A binder for this site has to cover a patch of nonpolar side chains while accommodating the charged residues and exposed backbone around it. The target is the C-type lectin domain of phospholipase A2 inhibitor A1 from Bothrops neuwiedi, and the binder is a 71-residue helical miniprotein. Every structure and outcome here comes from computation, and none has been tested at the bench.

Target sequence: LKGSFLIVHKARSFGSGSERMYVTNKEIKNFEALRQICEQADGHIPSPQLENQNKAFANVLERHGKEAYLVVGDSANFTNWAAGEPNKAAGACVKADTHGSWHSASCDDNLLVVCE

Starting binder: NLRNYFKQQFRKIENRDDFIKFLKIFSKAVKDKNIKEKADKILKQAKYASEDQMEWLMFGAWKLIKKLKKQ

The predicted pose of the binder on its target:
């Protein structure tokens, strides 16, 4: 069980070919609280820049059945907007659904805490 | 270099005992006192952490590896 435990957690946290680790503490928080939690853990809010990074992030969301915030990176060669997104009327923040598709979202929504 | 060595060793961790061994070796090898102190704190917690807590501890250790200077 121990071997299966850590192997499974590594698969959940790294993604195929990725050196980015995505983790959750299972808390449900708004954007500002998320930012502080990730900063205190020496990480940051997820900012997937490659397809495999977005898949690794989405795998965490799927395992917990919950959406999470992300920030769109500066060199946005990769994006994964859902149809009709971004929609600024929905909010100034960005979230991913459990399939890894991105949506505009209110920064006040309480979403799964995930850090990178 | 030291950073790449520990990145490779991190990927070989399969269980709690491996993680504890990793942290002991890491803590001894690191000269930066702040990183060393943080690694020692993670080591104390790793001995008794639940499965969920372990994921956070491994995240913390990974970030400490990333803070090592290229050498």
């Amino acid at each position: 069980l121990k071997g299966s435990f850590l192997i499974v957690h590594k698969a959940r946290s790294f993604g195929s070919g990725s050196e980015r680790m995505y983790v959750t503490n299972k808390e449900i928080k708004n954007f500002e609280a998320l930012r502080q939690i990730c900063e205190q853990a020496d990480g940051h809010i997820p900012s997937p820049q490659l397809e495999n990074q977005n898949k690794a992030f989405a795998n965490v969301l799927e395992r917990h059945g919950k959406e999470a915030y992300l920030v769109v990176g500066d060199s946005a060669n990769f994006t994964n907007w859902a149809a009709g997104e971004p929609n600024k009327a929905a909010g100034a923040c960005v979230k991913a659904d459990t399939h890894g598709s991105w949506h505009s979202a209110s920064c006040d929504d309480n979403l799964l805490v995930v850090c990178e | 270099n030291l950073r790449n060595y520990f990145k490779q060793q991190f990927r070989k961790i399969e269980n709690r005992d491996d993680f504890i061994k990793f942290l002991k070796i890491f803590s001894k090898a690191v000269k930066d006192k702040n990183i060393k102190e943080k690694a020692d704190k993670i080591l104390k917690q790793a001995k008794y952490a639940s499965e969920d807590q372990m994921e956070w501890l491994m995240f913390g250790a990974w970030k400490l590896i990333k803070k090592l200077k290229k050498q």

The starting binder leans mainly on helix 4. Its Trp56 lies against target Val23, Thr24, Asn25, Ile37, Ala41 and Cys115, with binder Phe59 and Trp62 continuing across target Met21. Helix 1 reaches target Phe14 and Glu19, while binder Lys38 and Lys67 form salt bridges with target Asp42. Each design changes the binder and is compared with the template, the best design up to that point.

R11K/W62Y/K63S is computed to be unfavorable. Binder Arg11 in helix 1 and Trp62 and Lys63 in helix 4 hydrogen-bond to the target backbone at Ser18, Glu19 and Glu116, respectively. The replacements keep some packing but none of these bonds, which may outweigh a new salt bridge from binder Glu55 to target Arg63. The starting binder remains the template.

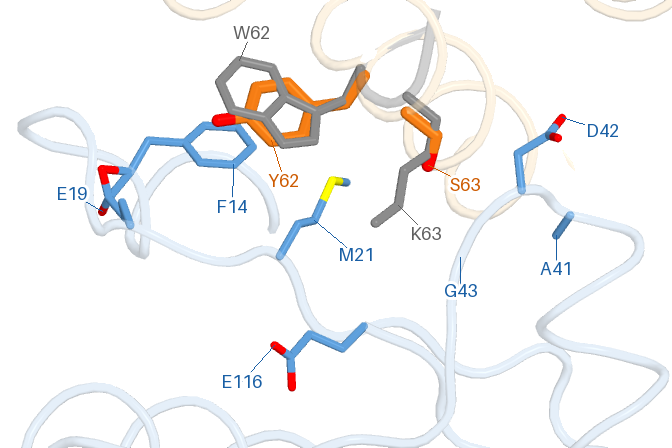
W62Y and K63S near target Glu19, Met21 and Glu116, with old side chains in gray, new ones in orange and target residues in blue. Here and below, any dashes link polar atoms that lie close in one sampled model; the discussion ignores those that don't recur across predictions.

M58F/K63N, both in helix 4, is computed to be favorable and becomes the template. Binder Asn63 trades the lysine's hydrogen bond to the backbone of target Glu116 for one to the backbone of Ala41, still resting against Asp42. A short amide plausibly suits this nearby backbone. Binder Met58 only grazed target Met21, and Phe58 finds no lasting partner, so the contacts suggest no benefit from the ring here.

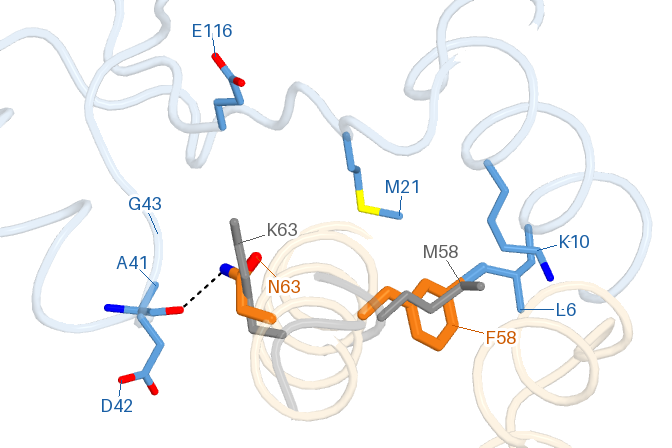
K63N and M58F, shown with target Met21, Ala41, Asp42 and Glu116.

F10Q/G60M/W62F is computed to be strongly favorable, and all three changes carry forward. In helix 1, binder Gln10 exchanges packing on target Phe14 and Met21 for a hydrogen bond to Arg12. Binder Met60 packs on target Ala41, which glycine hardly reached. Binder Phe62 gives up the tryptophan's backbone bond and its contact with target Phe14, and lies along Glu19, Arg20 and Met21. Binder Ile13 and Phe19 also engage target His9 and Phe5, so the gain may reflect a better overall fit.

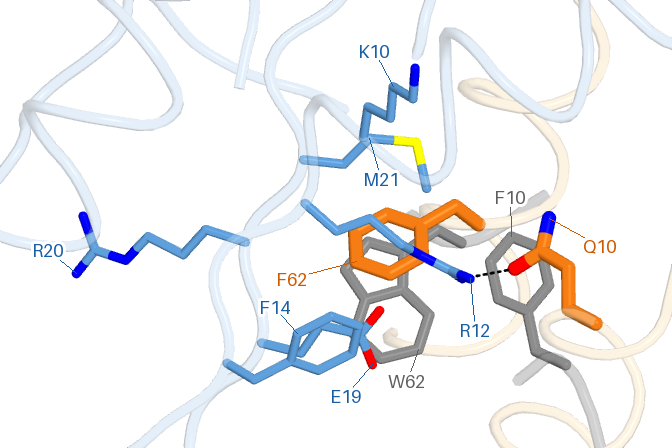
W62F and F10Q beside target Arg12, Phe14, Glu19, Arg20 and Met21.

For R16F/N63H, the computed result is strongly unfavorable. Binder Phe16 in helix 2 packs on target Lys2, where arginine had only brushed Phe5. Binder His63 bonds to the backbone of target Asp42 and Glu116 instead of Ala41. These look like gains, but binder Gln10 and Glu51 lose their hydrogen bonds to target Arg12 and Ser4, and those distant losses may matter more.

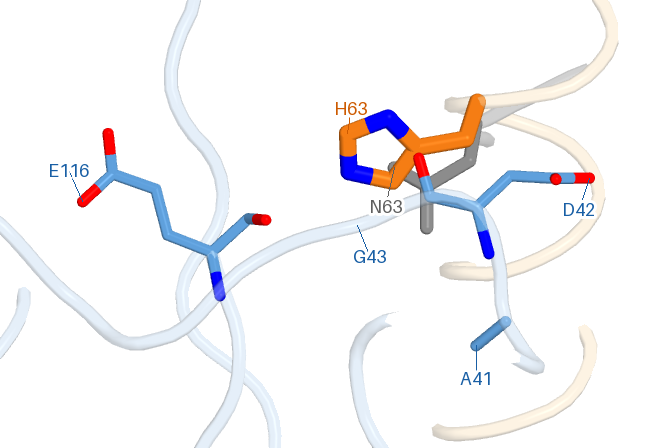
N63H among target Ala41, Asp42, Gly43 and Glu116.

F19D/F62L/N63E is also computed to be strongly unfavorable. No reliable binding pose emerges, so only the old contacts offer clues. The design removes the binder rings that lay on target Phe5 and Met21, and puts a carboxylate where binder Asn63 sat against target Asp42. Lost packing and charge repulsion are both plausible causes.

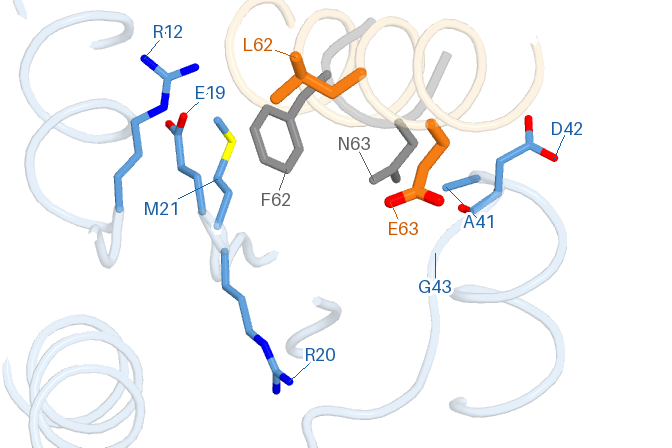
F62L and N63E laid onto the earlier design's pose, near target Glu19, Met21, Ala41 and Asp42.

With E55Q/F62Y/K66W, all in helix 4, the design is computed to be unfavorable. Binder Glu55 packed on target Ser4, Ile7 and Val8, whereas Gln55 reaches only Ser4. Binder Tyr62 keeps target Met21 but leaves Glu19 and Arg20, and Trp66 skims Glu19 no more closely than lysine did. Thinner packing is a likely cost.

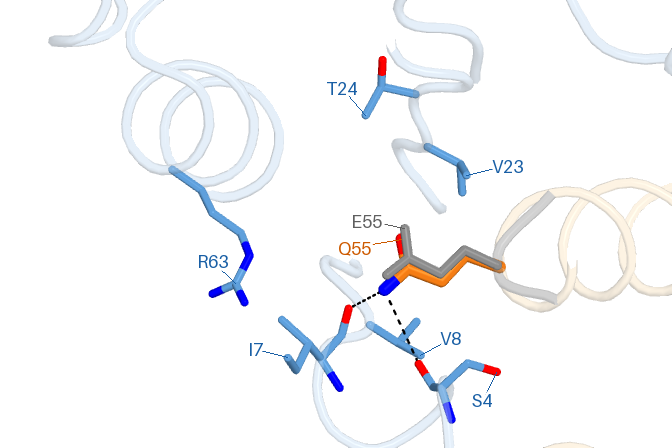
E55Q with target Ser4, Ile7, Val8 and Arg63.

R11K/E14R/F58M is computed to be unfavorable as well. In this template binder Phe58 packs on target Phe5, Val8, His9 and Met21, and the flexible methionine holds none of them. Binder Lys11 loses the arginine's salt bridge to target Glu19, while Arg14, in the loop after helix 1, only grazes the target from Gly3 to Leu6. The binder shifts, perhaps because those lost contacts helped to position it.

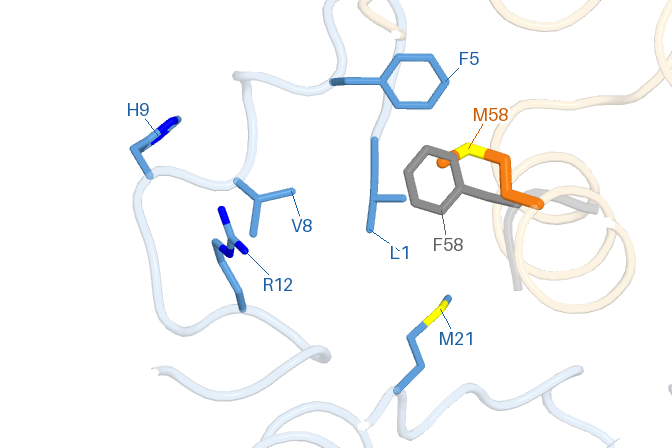
F58M beside target Phe5, Val8, His9 and Met21.

R11K/E55I/F58E is computed to be unfavorable by a wide margin. Binder Lys11 keeps the salt bridge to target Glu19 this time, and Ile55 keeps Ser4 and Ile7 but drops Val8. Binder Glu58 retains only target Phe5 from the ring's partners, and a charge probably fits poorly on this largely nonpolar surface. Hydrogen bonds to target Ser4, His9 and Arg12 also disappear.

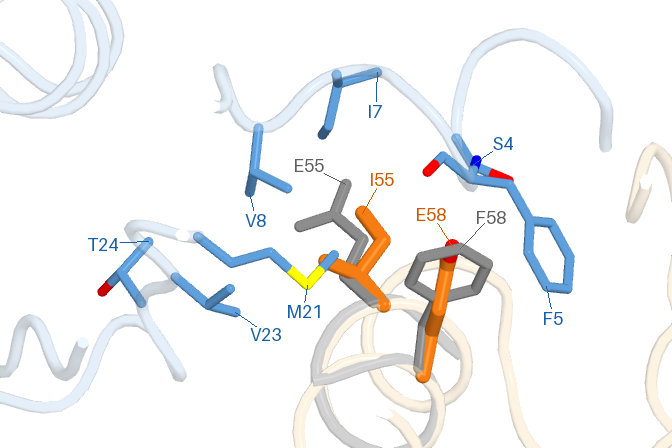
F58E and E55I near target Ser4, Phe5, Ile7, Val8 and Met21.

The helix 4 changes E51D/M54L/F59G are computed to be strongly unfavorable. Binder Asp51 still hydrogen-bonds to target Ser4, now through backbone, and Leu54 adds Leu1 to the methionine's contact with Phe5. Binder Phe59 covered target Met21, Val23, Ala41, Cys115 and Glu116, a surface that glycine leaves almost bare. That is the most visible loss on this template, though its share of the result is not isolated.

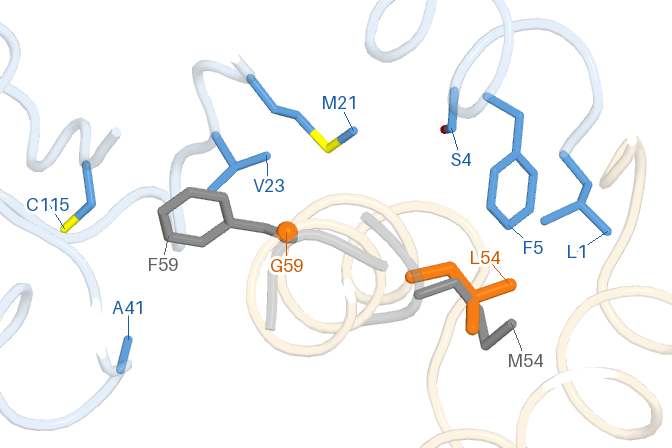
F59G and M54L with target Leu1, Phe5, Met21, Val23 and Cys115.

K7M/E14R/F19L is computed to be favorable and supplies the new template. The pose shifts, and binder Arg14 packs on target Phe5 and forms a backbone-to-backbone hydrogen bond with Leu6, where glutamate made only glancing contact. Binder Leu19 lets go of target Phe5, and Met7, like the lysine before it, contributes little directly. Binder Gln10 switches from target Arg12 to Lys10 and Glu19, and Glu55 bonds to the backbone of Ile7. Since E14R also appeared in an unfavorable design, its value probably depends on the accompanying changes.

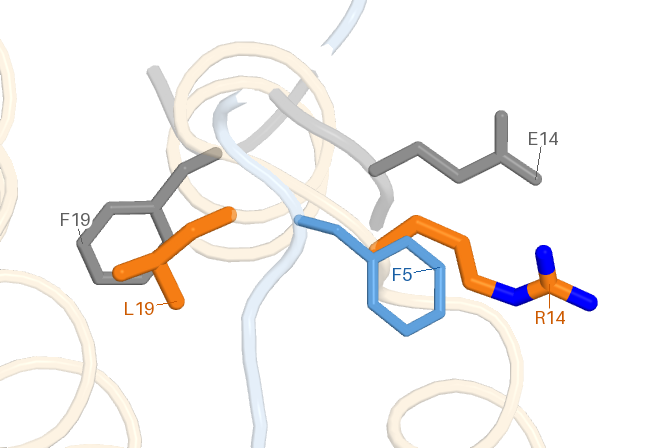
E14R and F19L next to target Phe5.

R11D/E55M/F59N is computed to be strongly unfavorable, and no pose can be assigned with confidence. Aspartate reverses the charge that paired binder Arg11 with target Glu19. Methionine cannot reproduce the bonds from binder Glu55 to the target's Ile7 backbone and Arg63, and asparagine puts a polar group where a ring covered target Met21 and Val23. Any of these could contribute.

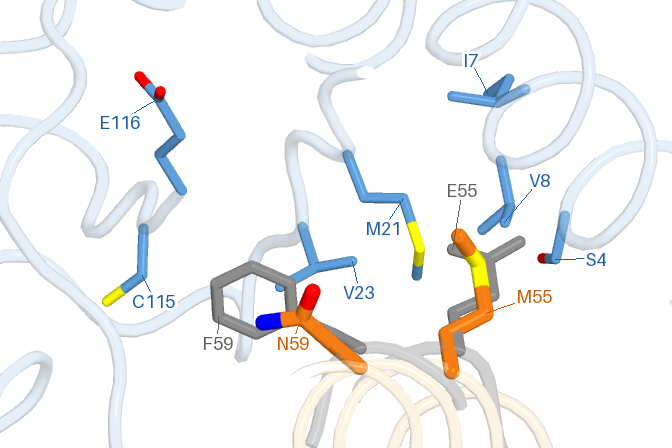
F59N and E55M, shown with target Ile7, Met21, Val23 and Cys115.

On their own, E51D/M54L are computed to be neutral, and the template stays. The shorter binder Asp51 loses the glutamate's hydrogen bond and packing with target Ser4. Binder Met54 was only skimming target Leu6, and Leu54 has no stable partner. Binder Asp52 picks up target Lys26. The Ser4 contact appears dispensable in this pose.

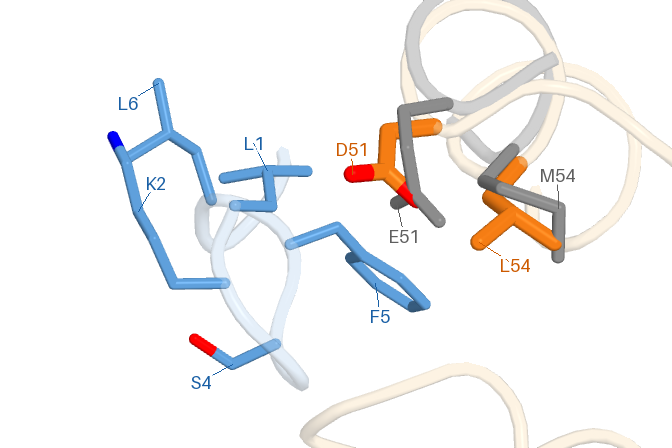
E51D and M54L near target Ser4, Phe5 and Leu6.

E37A/Y48V/F59G is likewise computed to be neutral and is not carried forward. Binder positions 37 and 48, in helix 3, have no persistent target contact before or after. Glycine again gives up nearly all the packing of binder Phe59, while binder Arg11, Lys38 and Phe62 gain packing on target Arg12, Asp42 and Arg20. These may compensate, but the contacts do not fully explain why losing the ring is tolerated here when the earlier F59G design fared so poorly.

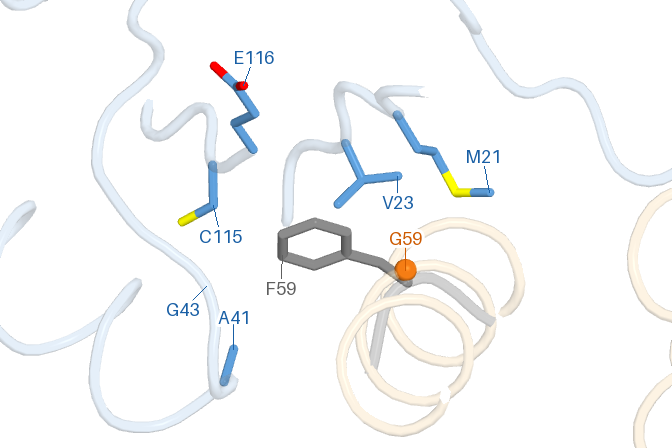
F59G facing target Met21, Val23, Ala41 and Cys115.

The computed effect of R11E/I13V/E55V is unfavorable. Binder Glu11 sets a negative charge beside target Glu19 in place of a salt bridge. Binder Val55 packs on target Ser4 and Val8 but cannot make the glutamate's polar contacts with Ile7 and Arg63. Loop position 13 stays marginal with either side chain, while binder Arg14 loses its backbone bond to target Leu6. Poorer polar matching is a reasonable explanation.

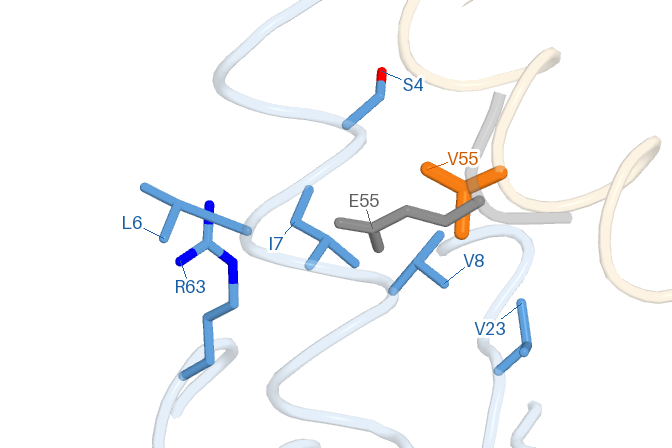
E55V among target Ser4, Ile7, Val8 and Arg63.

R14W/L64A/K67Y is computed to be strongly unfavorable. Binder Trp14 only brushes target Phe5 and lacks the backbone bond to Leu6. In helix 4, binder Tyr67 loses the lysine's salt bridge to target Asp42, and Ala64 loses a faint contact with the same residue. The binder moves and its Gln10 releases target Lys10 and Glu19, suggesting that the loop and the end of helix 4 help to hold the pose.

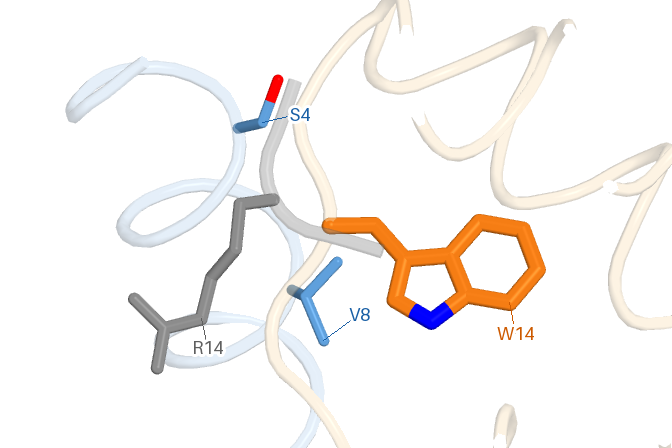
R14W near target Ser4 and Val8, with the old binder laid onto the new pose.

For N15Q/E55V/W56S, too, the computed outcome is strongly unfavorable. Binder Ser56 abandons the tryptophan's broad footprint, from target Val23 to Ile37 and Cys115, and hydrogen-bonds to the backbone of Ser4 in a shifted pose. Binder Val55 packs on target Leu6, Ile7 and Val8 without the glutamate's polar bonds, and loop residue Gln15 loses the asparagine's slight contacts. A small polar side chain probably cannot replace so much buried surface.

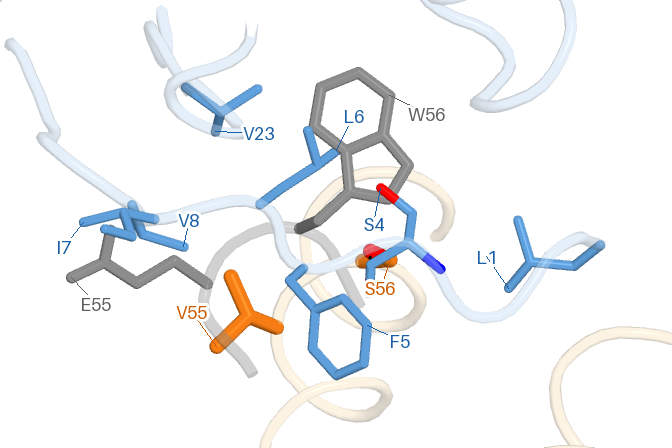
W56S and E55V with target Ser4, Leu6, Ile7, Val8 and Val23.

E51S/W56V is computed to be strongly unfavorable. Binder Ser51 loses target Ser4, and Val56 packs on Phe5 and Ile7 instead of the tryptophan's patch. The pose again shifts, breaking the bond between binder Arg14 and target Leu6. Because losing Ser4 was tolerated with E51D/M54L, the tryptophan is the likelier cause, and a small nonpolar residue seems an inadequate substitute.

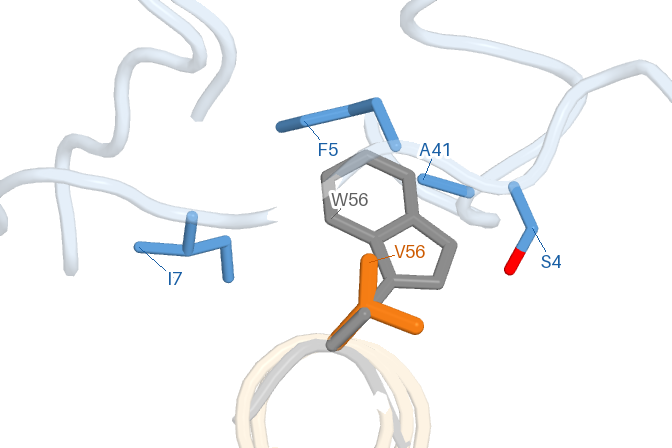
W56V with target Ser4, Phe5, Ile7 and Ala41, the old binder laid onto the new pose.

The best design overall is the template carrying K7M/F10Q/E14R/F19L/M58F/G60M/W62F/K63N. It is computed to be much more favorable than the start, and its interface is predicted with confidence.

Final binder: NLRNYFMQQQRKIRNRDDLIKFLKIFSKAVKDKNIKEKADKILKQAKYASEDQMEWLFFMAFNLIKKLKKQ

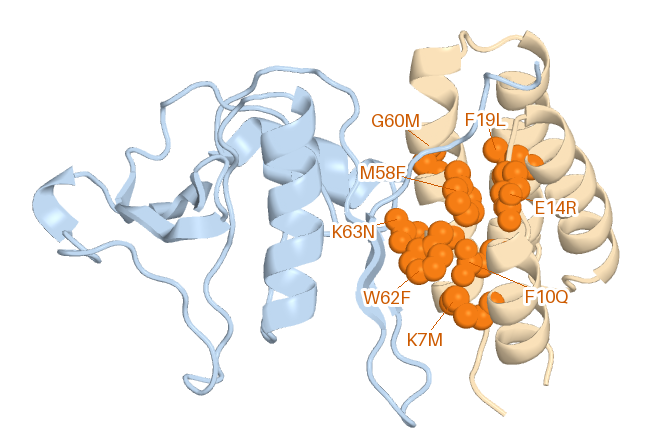
The whole final complex, with the target in pale blue, the binder in pale orange and side chains that differ from the start as orange spheres.

The predictions favor a binder whose helix 4 presents large nonpolar side chains. Trp56 has the strongest case, covering target Val23, Ile37, Ala41 and Cys115. Binder Phe58 and Phe62 flank target Met21, and Met60 rests on Ala41. Binder Phe59 also packs broadly, although one design tolerates its removal.

Around this core, the predictions favor matched polar groups: binder Gln10 for target Lys10 and Glu19, Arg11 for Glu19, Glu55 for Arg63 and the Ile7 backbone, Asn63 for the Ala41 backbone, and Lys38 and Lys67 for Asp42. Binder Arg14 adds packing on target Phe5 and a backbone bond to Leu6, while binder positions 37, 48, 51 and 54 look more forgiving.

The choices to avoid appear to be small side chains at binder position 56, an acid at 58, tyrosine at 62, replacements for Glu55, and negative charges facing target Glu19 or Asp42. Because every design combines changes, these preferences for individual positions remain inferences.